The binding site on the short form salivary protein D7R1 of Anopheles gambiae poses a mixed chemical problem. Flexible, positively charged lysines surround nonpolar patches on a helix and an adjoining loop, so a partner must accommodate charge, hydrophobic surface and exposed backbone together. The binder here is a 90-residue minibinder with two helices.

Target sequence: NTVKKCEKKMPASLKSQLCEIRKYKLLDTPDMDKHMDCVMKALDFVRPDGTGDYHKLIKPLNAIEKDRKHDFNLEKCGGQTQHLPVGKRANAYYKCLVESTSGDAFKKVFDTVELVKAKKLPALSQYSSVVDKLMKKIDDKICN

Starting binder: GEEEKQAEKEEMEGDIELAEQVMKENAVRLKARKKELKRELKHGSPTMTKKEVEEAYKDVLQFIAANPKMVKAYAVHKKERIAEFEEKWA

Every structure and every effect on binding described here comes from computation rather than experiment. Each variant is compared with the baseline, the best design so far, and its mutations are carried forward only if it becomes the new baseline.

## Variant 1

Binder M23 and M70 touch target P122 and L124, while binder N26 and R29 hydrogen-bond to target Q126. Would M23L/N26H/R29Y/M70E disrupt binding?

Yes, predicted binding is severely disrupted, and no reliable complex emerges. Altering two hydrogen-bonding residues and putting a charge beside a leucine are both plausible causes.

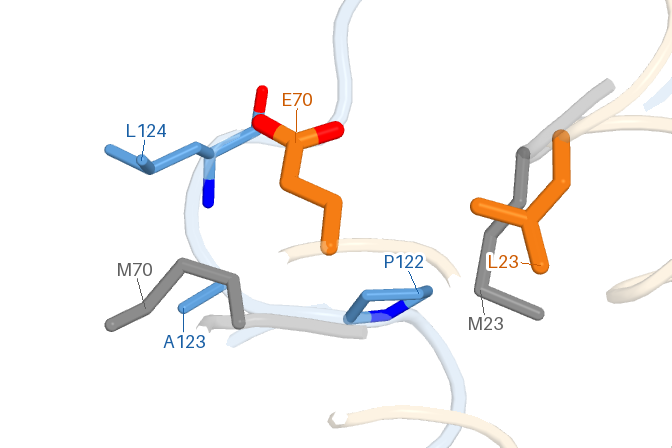
M70E and M23L near target P122, A123 and L124, with old side chains gray, new ones orange and target residues blue. Here and below, any dashes link polar atoms that lie close in one sampled model; the text counts only contacts that most of the models share.

## Variant 2

Binder E11 forms a salt bridge with target K141, and binder Q21 rests on target V130. Does E11Q/Q21W make the binder weaker?

Yes, it is predicted to be far weaker, with no dependable placement. The lost charge or the bulky indole could be responsible.

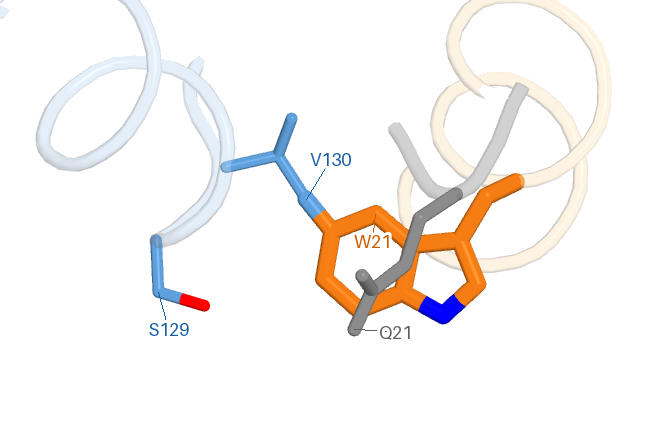
Q21W beside target S129 and V130.

## Variant 3

Binder E25 hydrogen-bonds to target S128, while binder K35 has no lasting contact. Is E25D/K35A expected to improve, impair or maintain binding?

It is predicted to improve binding, and both mutations enter the baseline. D25 keeps the same bond, perhaps with less flexibility to lose, though the contacts do not explain the gain.

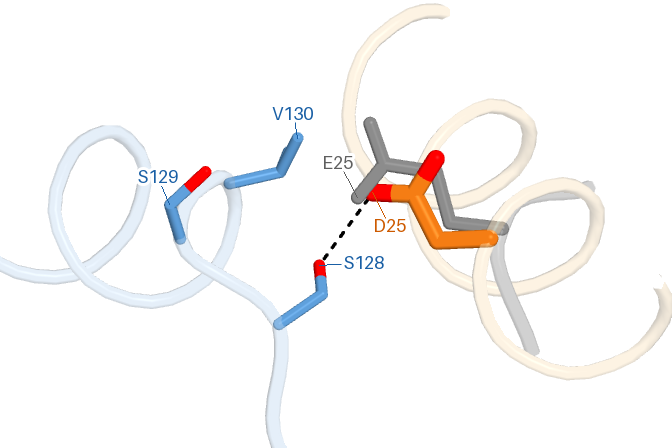
E25D beside target S128, S129 and V130.

## Variant 4

Binder M23 touches target P122, and binder R29 bonds to the backbone of target A63. Binder F63 grazes target L124 and Q126, and binder H43 has no steady partner. Would M23L/R29Y/H43N/F63E disrupt binding?

Yes, modelled binding suffers. E63 gains a hydrogen bond to target Q126, but L23 leaves the proline and Y29 only brushes target A63 and I64. Binder E11 and N26 also lose hydrogen bonds, so the losses probably outweigh the gains.

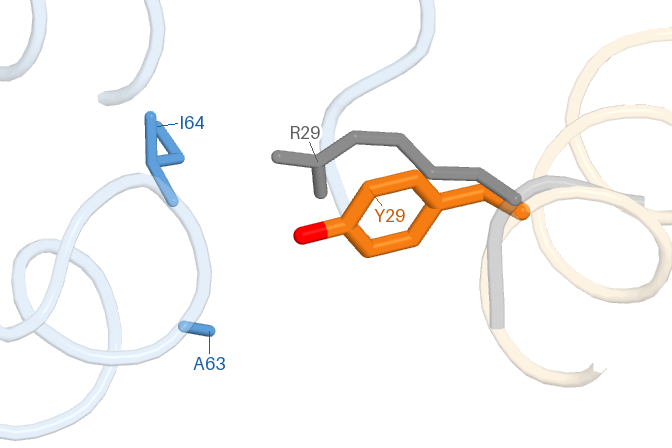
R29Y near target A63 and I64, with the old binder superposed on the new pose.

## Variant 5

Binder M23 lies against target P122, and binder R33 sits near the like charge of target K66. Does M23W/R33E weaken the binder?

Yes, it is predicted to be weaker. E33 forms a salt bridge with that lysine, but W23 loses the proline and binder E11 and L18 shed contacts. Tryptophan may fit poorly where flexible methionine sat.

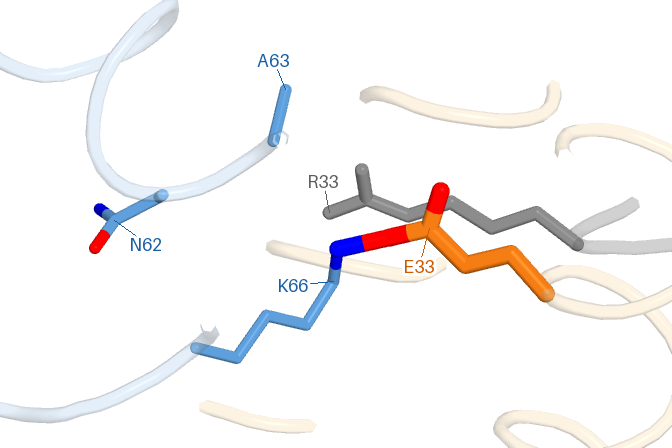
R33E near target N62, A63 and K66.

## Variant 6

Binder G14 just reaches target K137, and binder D59 pairs with target K59. Should G14Q/D59Q improve, impair or maintain predicted binding?

It is expected to impair binding. Q14 adds a hydrogen bond to target K137, while Q59 still touches its lysine but forms no salt bridge. The charge pair may be worth more than the added neutral bond.

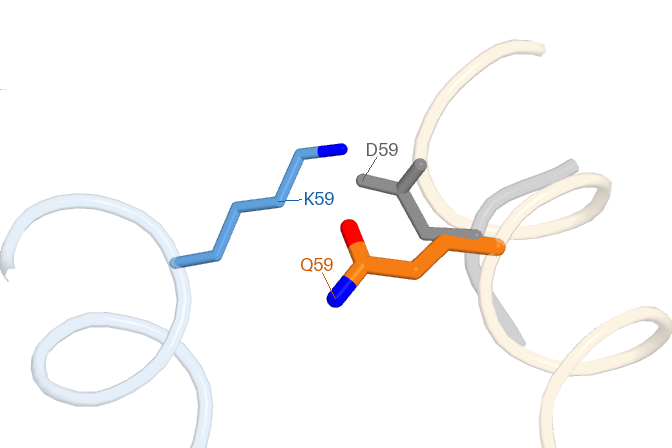
Binder mutation D59Q beside target K59.

## Variant 7

Binder L18 and V22 cover target L121, V130 and L134. Binder R29 bonds to target A63, and binder E52 pairs with target R68. Would L18M/V22Q/R29S/E52D disrupt binding?

Yes, the computed loss is large, leaving no convincing complex. A polar glutamine on the hydrophobic patch is one suspect, and the shortened side chains at 29 and 52 may also miss their partners.

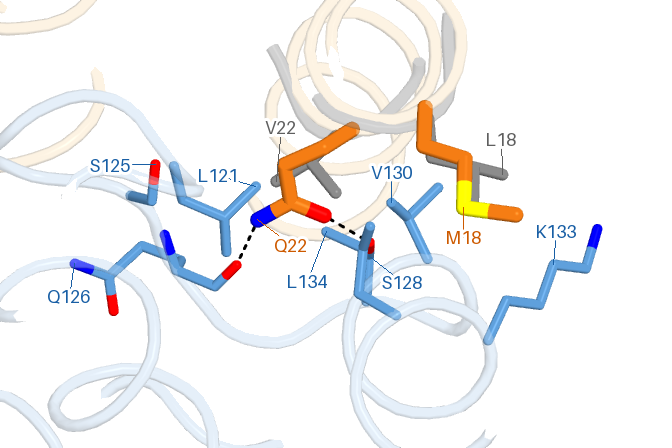
V22Q and L18M among target residues including L121, V130, K133 and L134.

## Variant 8

Binder D25 and R29 hydrogen-bond to target S128 and A63, respectively. Does D25E/R29K make a weaker binder?

Yes, weaker binding is predicted. E25 retains its bond, but K29 loses the backbone bond and binder E52 loses its salt bridge. Lysine may lack arginine's reach, although undoing E25D could also contribute.

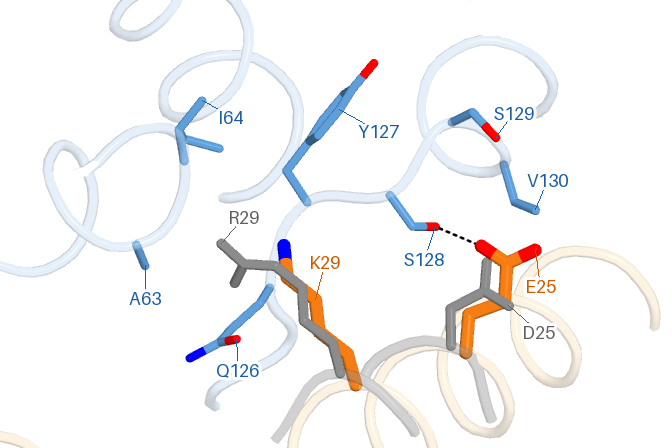
D25E and R29K near target residues including A63, Y127 and S128.

## Variant 9

Binder R29 bonds to the backbone of target A63, and binder Y74 leans on target P122. Is R29Y/Y74F expected to improve, impair or maintain binding?

It impairs modelled binding. Both new residues preserve those interactions, so local contacts offer little explanation. The salt bridge lost between binder E52 and target R68 may matter.

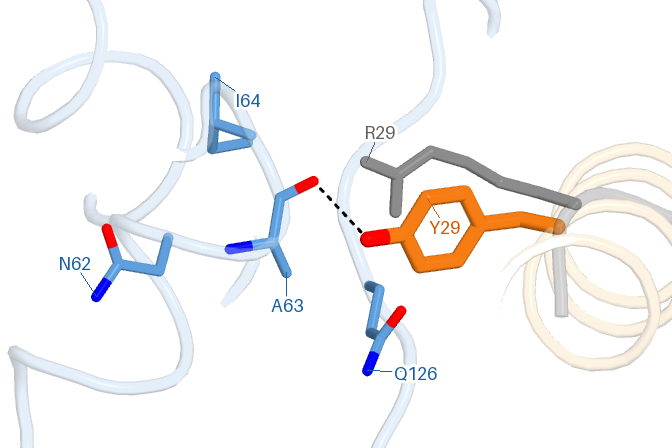
R29Y near target N62, A63, I64 and Q126.

## Variant 10

M48, in the binder's loop, touches target K66, while H77, on its second helix, bonds to the backbone of target K119. Would M48V/H77Y disrupt binding?

No, it enhances predicted binding and becomes the baseline. The binder shifts, and V48 meets target K69. Y77 bonds to the backbones of target K119 and K120 and lies along the loop through P122. That broader contact plausibly helps, though neither mutation is tested alone.

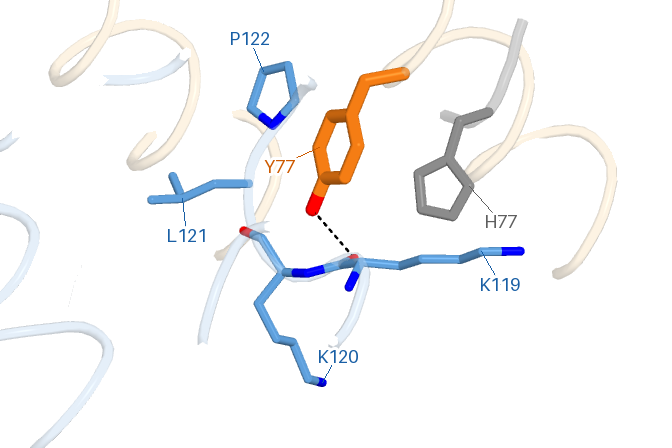
H77Y beside target K119, K120, L121 and P122.

## Variant 11

Binder H43 makes no stable contact, and binder Y74 rests on target P122. Does H43Y/Y74W weaken the binder?

No, computed binding is essentially unchanged, and the baseline stays. Y43 remains unengaged and W74 keeps the proline contact, while gains and losses elsewhere appear to cancel.

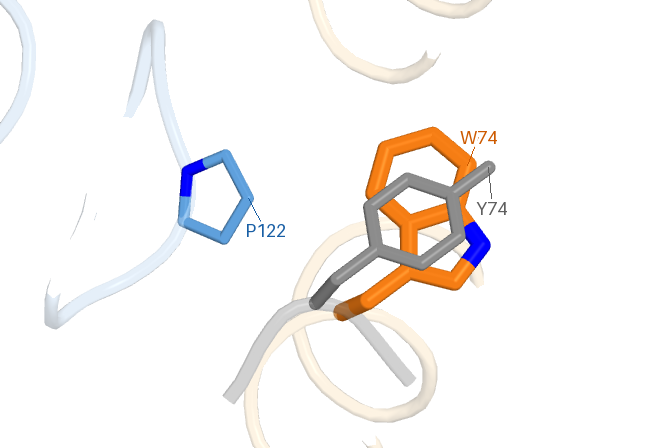
Y74W beside target P122.

## Variant 12

Binder D15 forms salt bridges with target K120 and K137, binder Y74 touches target P122, and binder K9 and I82 lack steady contacts. Should K9R/D15Q/Y74W/I82T improve, impair or maintain modelled binding?

It is predicted to impair binding. Q15 merely skims target K119 and K120, and binder E11 also loses its salt bridge. W74 stays on the proline, so lost charge pairing is the likelier cause.

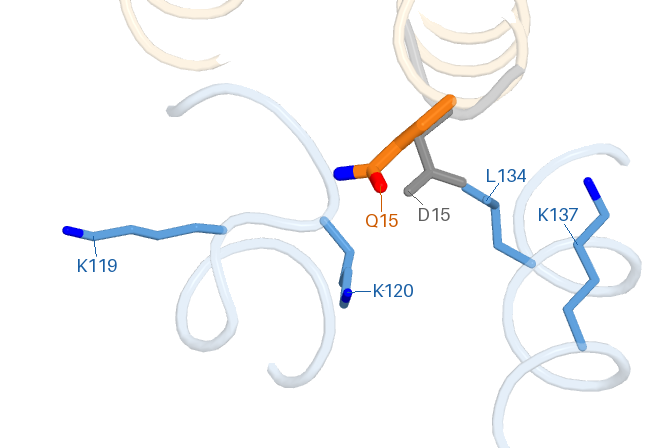
D15Q near target K119, K120, L134 and K137.

## Variant 13

Binder Y74 contacts target P122, and binder R81 lies near the similarly charged target K120. Would Y74W/R81W disrupt binding?

Yes, predicted binding drops sharply, with no trustworthy arrangement. Since variant 11 tolerates W74, suspicion falls on W81 or on two indoles together, despite the removal of a possible repulsion.

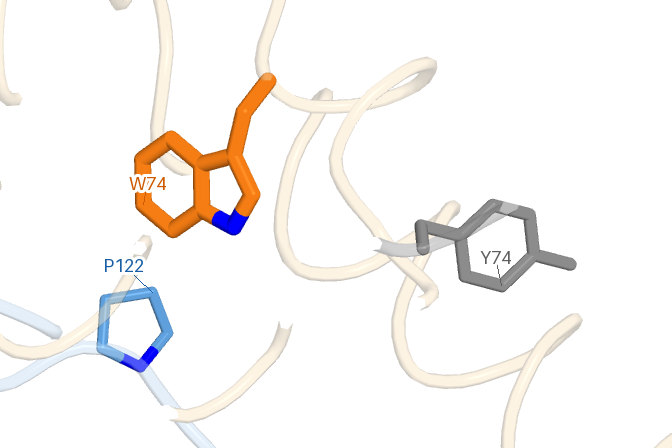
Y74W near target P122, with the old binder superposed on the new pose.

## Variant 14

Binder L18 covers target V130 and L134, binder A19 and Y74 touch target P122, and binder R29 bonds to target A63. Does L18K/A19I/R29F/Y74M make the binder weaker?

Yes, it is modelled as far weaker, and it docks differently. K18 has no steady contact, I19 meets target V130, F29 moves to target A123 and L124, and M74 reaches target L121 and V130. A charge facing the hydrophobic patch may help force this rearrangement.

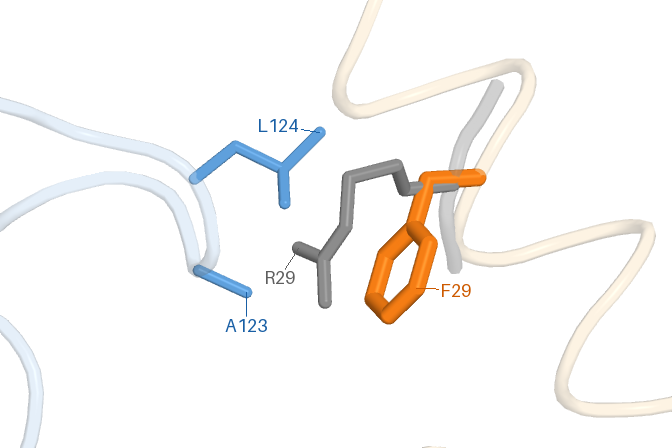
R29F near target A123 and L124, with the old binder superposed on the new pose.

## Variant 15

Binder D15 pairs with target K120 and K137, while binder Y74 lies on target P122. Is D15Q/Y74W expected to improve, impair or maintain binding?

It impairs computed binding. W74 keeps its contact, and Q15 trades two salt bridges for contact with target K120 and a bond to its backbone. Alongside variant 11, this suggests that the acid matters in this baseline.

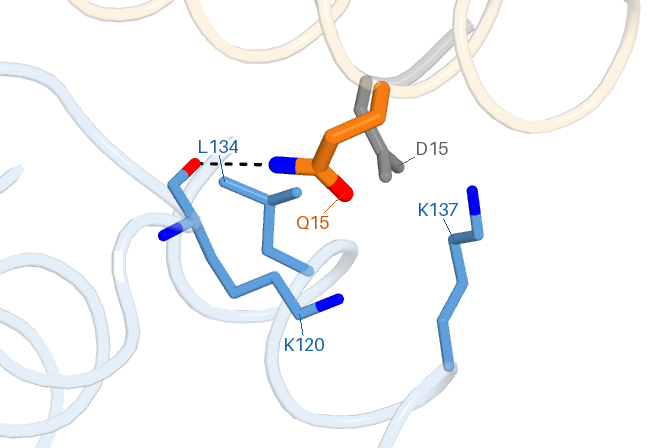
D15Q near target K120, L134 and K137.

## Variant 16

Binder F63 now lies against target K59, P60, A63 and Q126, and binder Y77 spans target K119 to P122. Would F63E/Y77H disrupt binding?

Yes, severe disruption is predicted, and no credible complex forms. Replacing two broadly engaged aromatic rings probably removes too much packing.

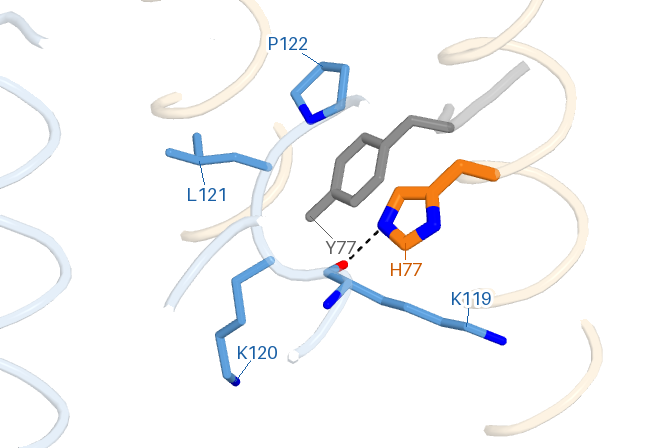
Y77H beside target K119, K120, L121 and P122.

## Variant 17

Binder D15 bridges target K120 and K137, and binder M70 grazes target L124. Binder Y74 touches target P122, and binder Y77 bonds to the backbone of the same loop. Does D15Q/M70I/Y74W/Y77Q weaken the binder?

No, it is predicted to be slightly stronger, and all four mutations join the baseline. The binder shifts: Q15 meets target L134 and K137, I70 settles on target L124, and W74 covers target K120, L121 and P122. Q77 makes only faint contact, and binder E11 switches its salt bridge to target K137.

D15Q/Y74W alone fares worse, so M70I and Y77Q, singly or together, make the difference. Perhaps removing the tyrosine frees the loop surface for tryptophan.

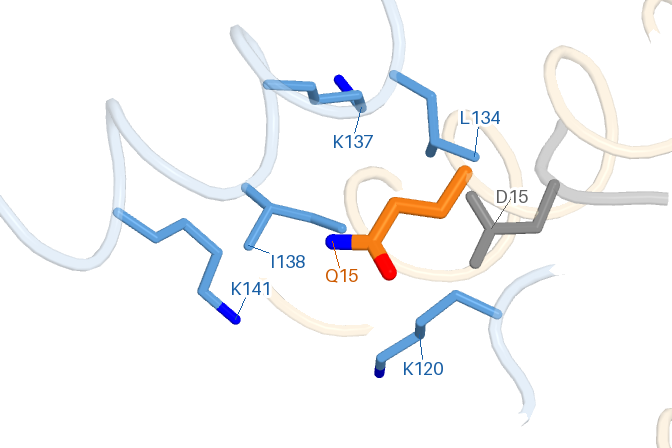
D15Q near target K120, L134, K137, I138 and K141.

## Variant 18

Binder M23 and I70 touch target P122 and L124, while binder K24 and V71 have no regular partners. Should M23I/K24V/I70A/V71I improve, impair or maintain predicted binding?

It is expected to maintain binding, so the baseline stands. I23 and I71 both contact target P122, and A70 touches target A123 and L124. This surface seems to accept several nonpolar combinations.

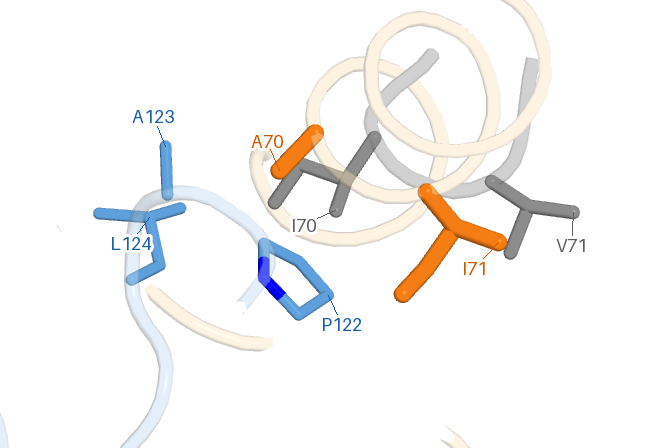
I70A and V71I beside target P122, A123 and L124.

## Variant 19

Binder I16 has no persistent contact, and binder V48 only brushes target K66. Would I16F/V48M disrupt binding?

No, predicted binding looks undisturbed, and the baseline is retained. F16 stays unengaged, while M48 makes fuller contact with the lysine, whose flexible side chain may offer little reward.

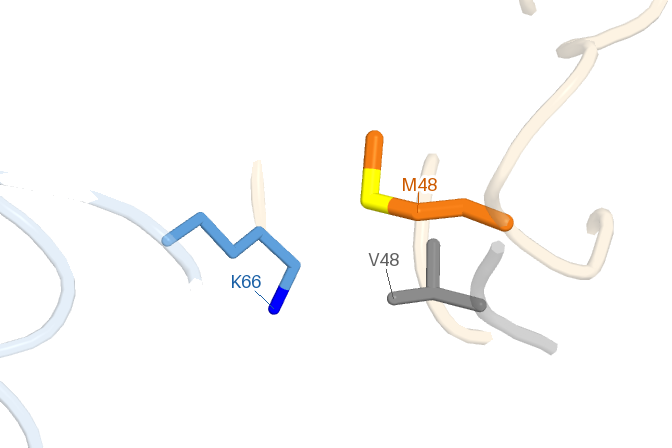
V48M beside target K66.

## What the target wants

The best design is variant 17, which carries D15Q/E25D/K35A/M48V/M70I/Y74W/H77Q relative to the start. It is predicted to bind far better than the starting binder, with a confidently modelled interface.

Final binder: GEEEKQAEKEEMEGQIELAEQVMKDNAVRLKARKAELKRELKHGSPTVTKKEVEEAYKDVLQFIAANPKIVKAWAVQKKERIAEFEEKWA

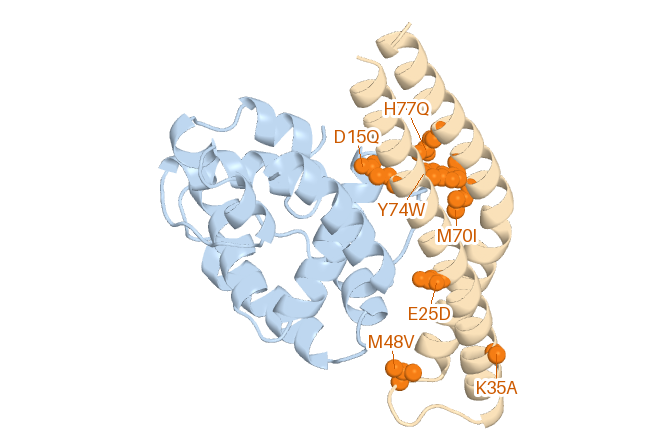
The final complex, with the target pale blue, the binder pale orange and side chains that differ from the start shown as orange spheres.

The predictions favor a nonpolar center, with binder L18 and V22 covering target L121, V130 and L134. Along the target's P122 to L124 stretch, they favor methionine or isoleucine at binder position 23, a nonpolar residue at 70 and an aromatic at 74. Broad ring contact with the target loop can come from binder Y77, or from W74 alongside I70 and Q77.

Around that center, they favor hydrogen bonds from binder D25, N26 and R29 to target S128, Q126 and A63, and acids at binder positions 11 and 59 facing target lysines. Aspartate at 15 appears preferable except in the shifted arrangement of variant 17.

The predictions disfavor variants that put polar or charged residues at binder positions 18, 22 or 70, glutamate at 63, or tryptophan at 21, 23 or 81, as well as every tested replacement of R29. These mutations all come in combinations, so each individual preference remains an inference.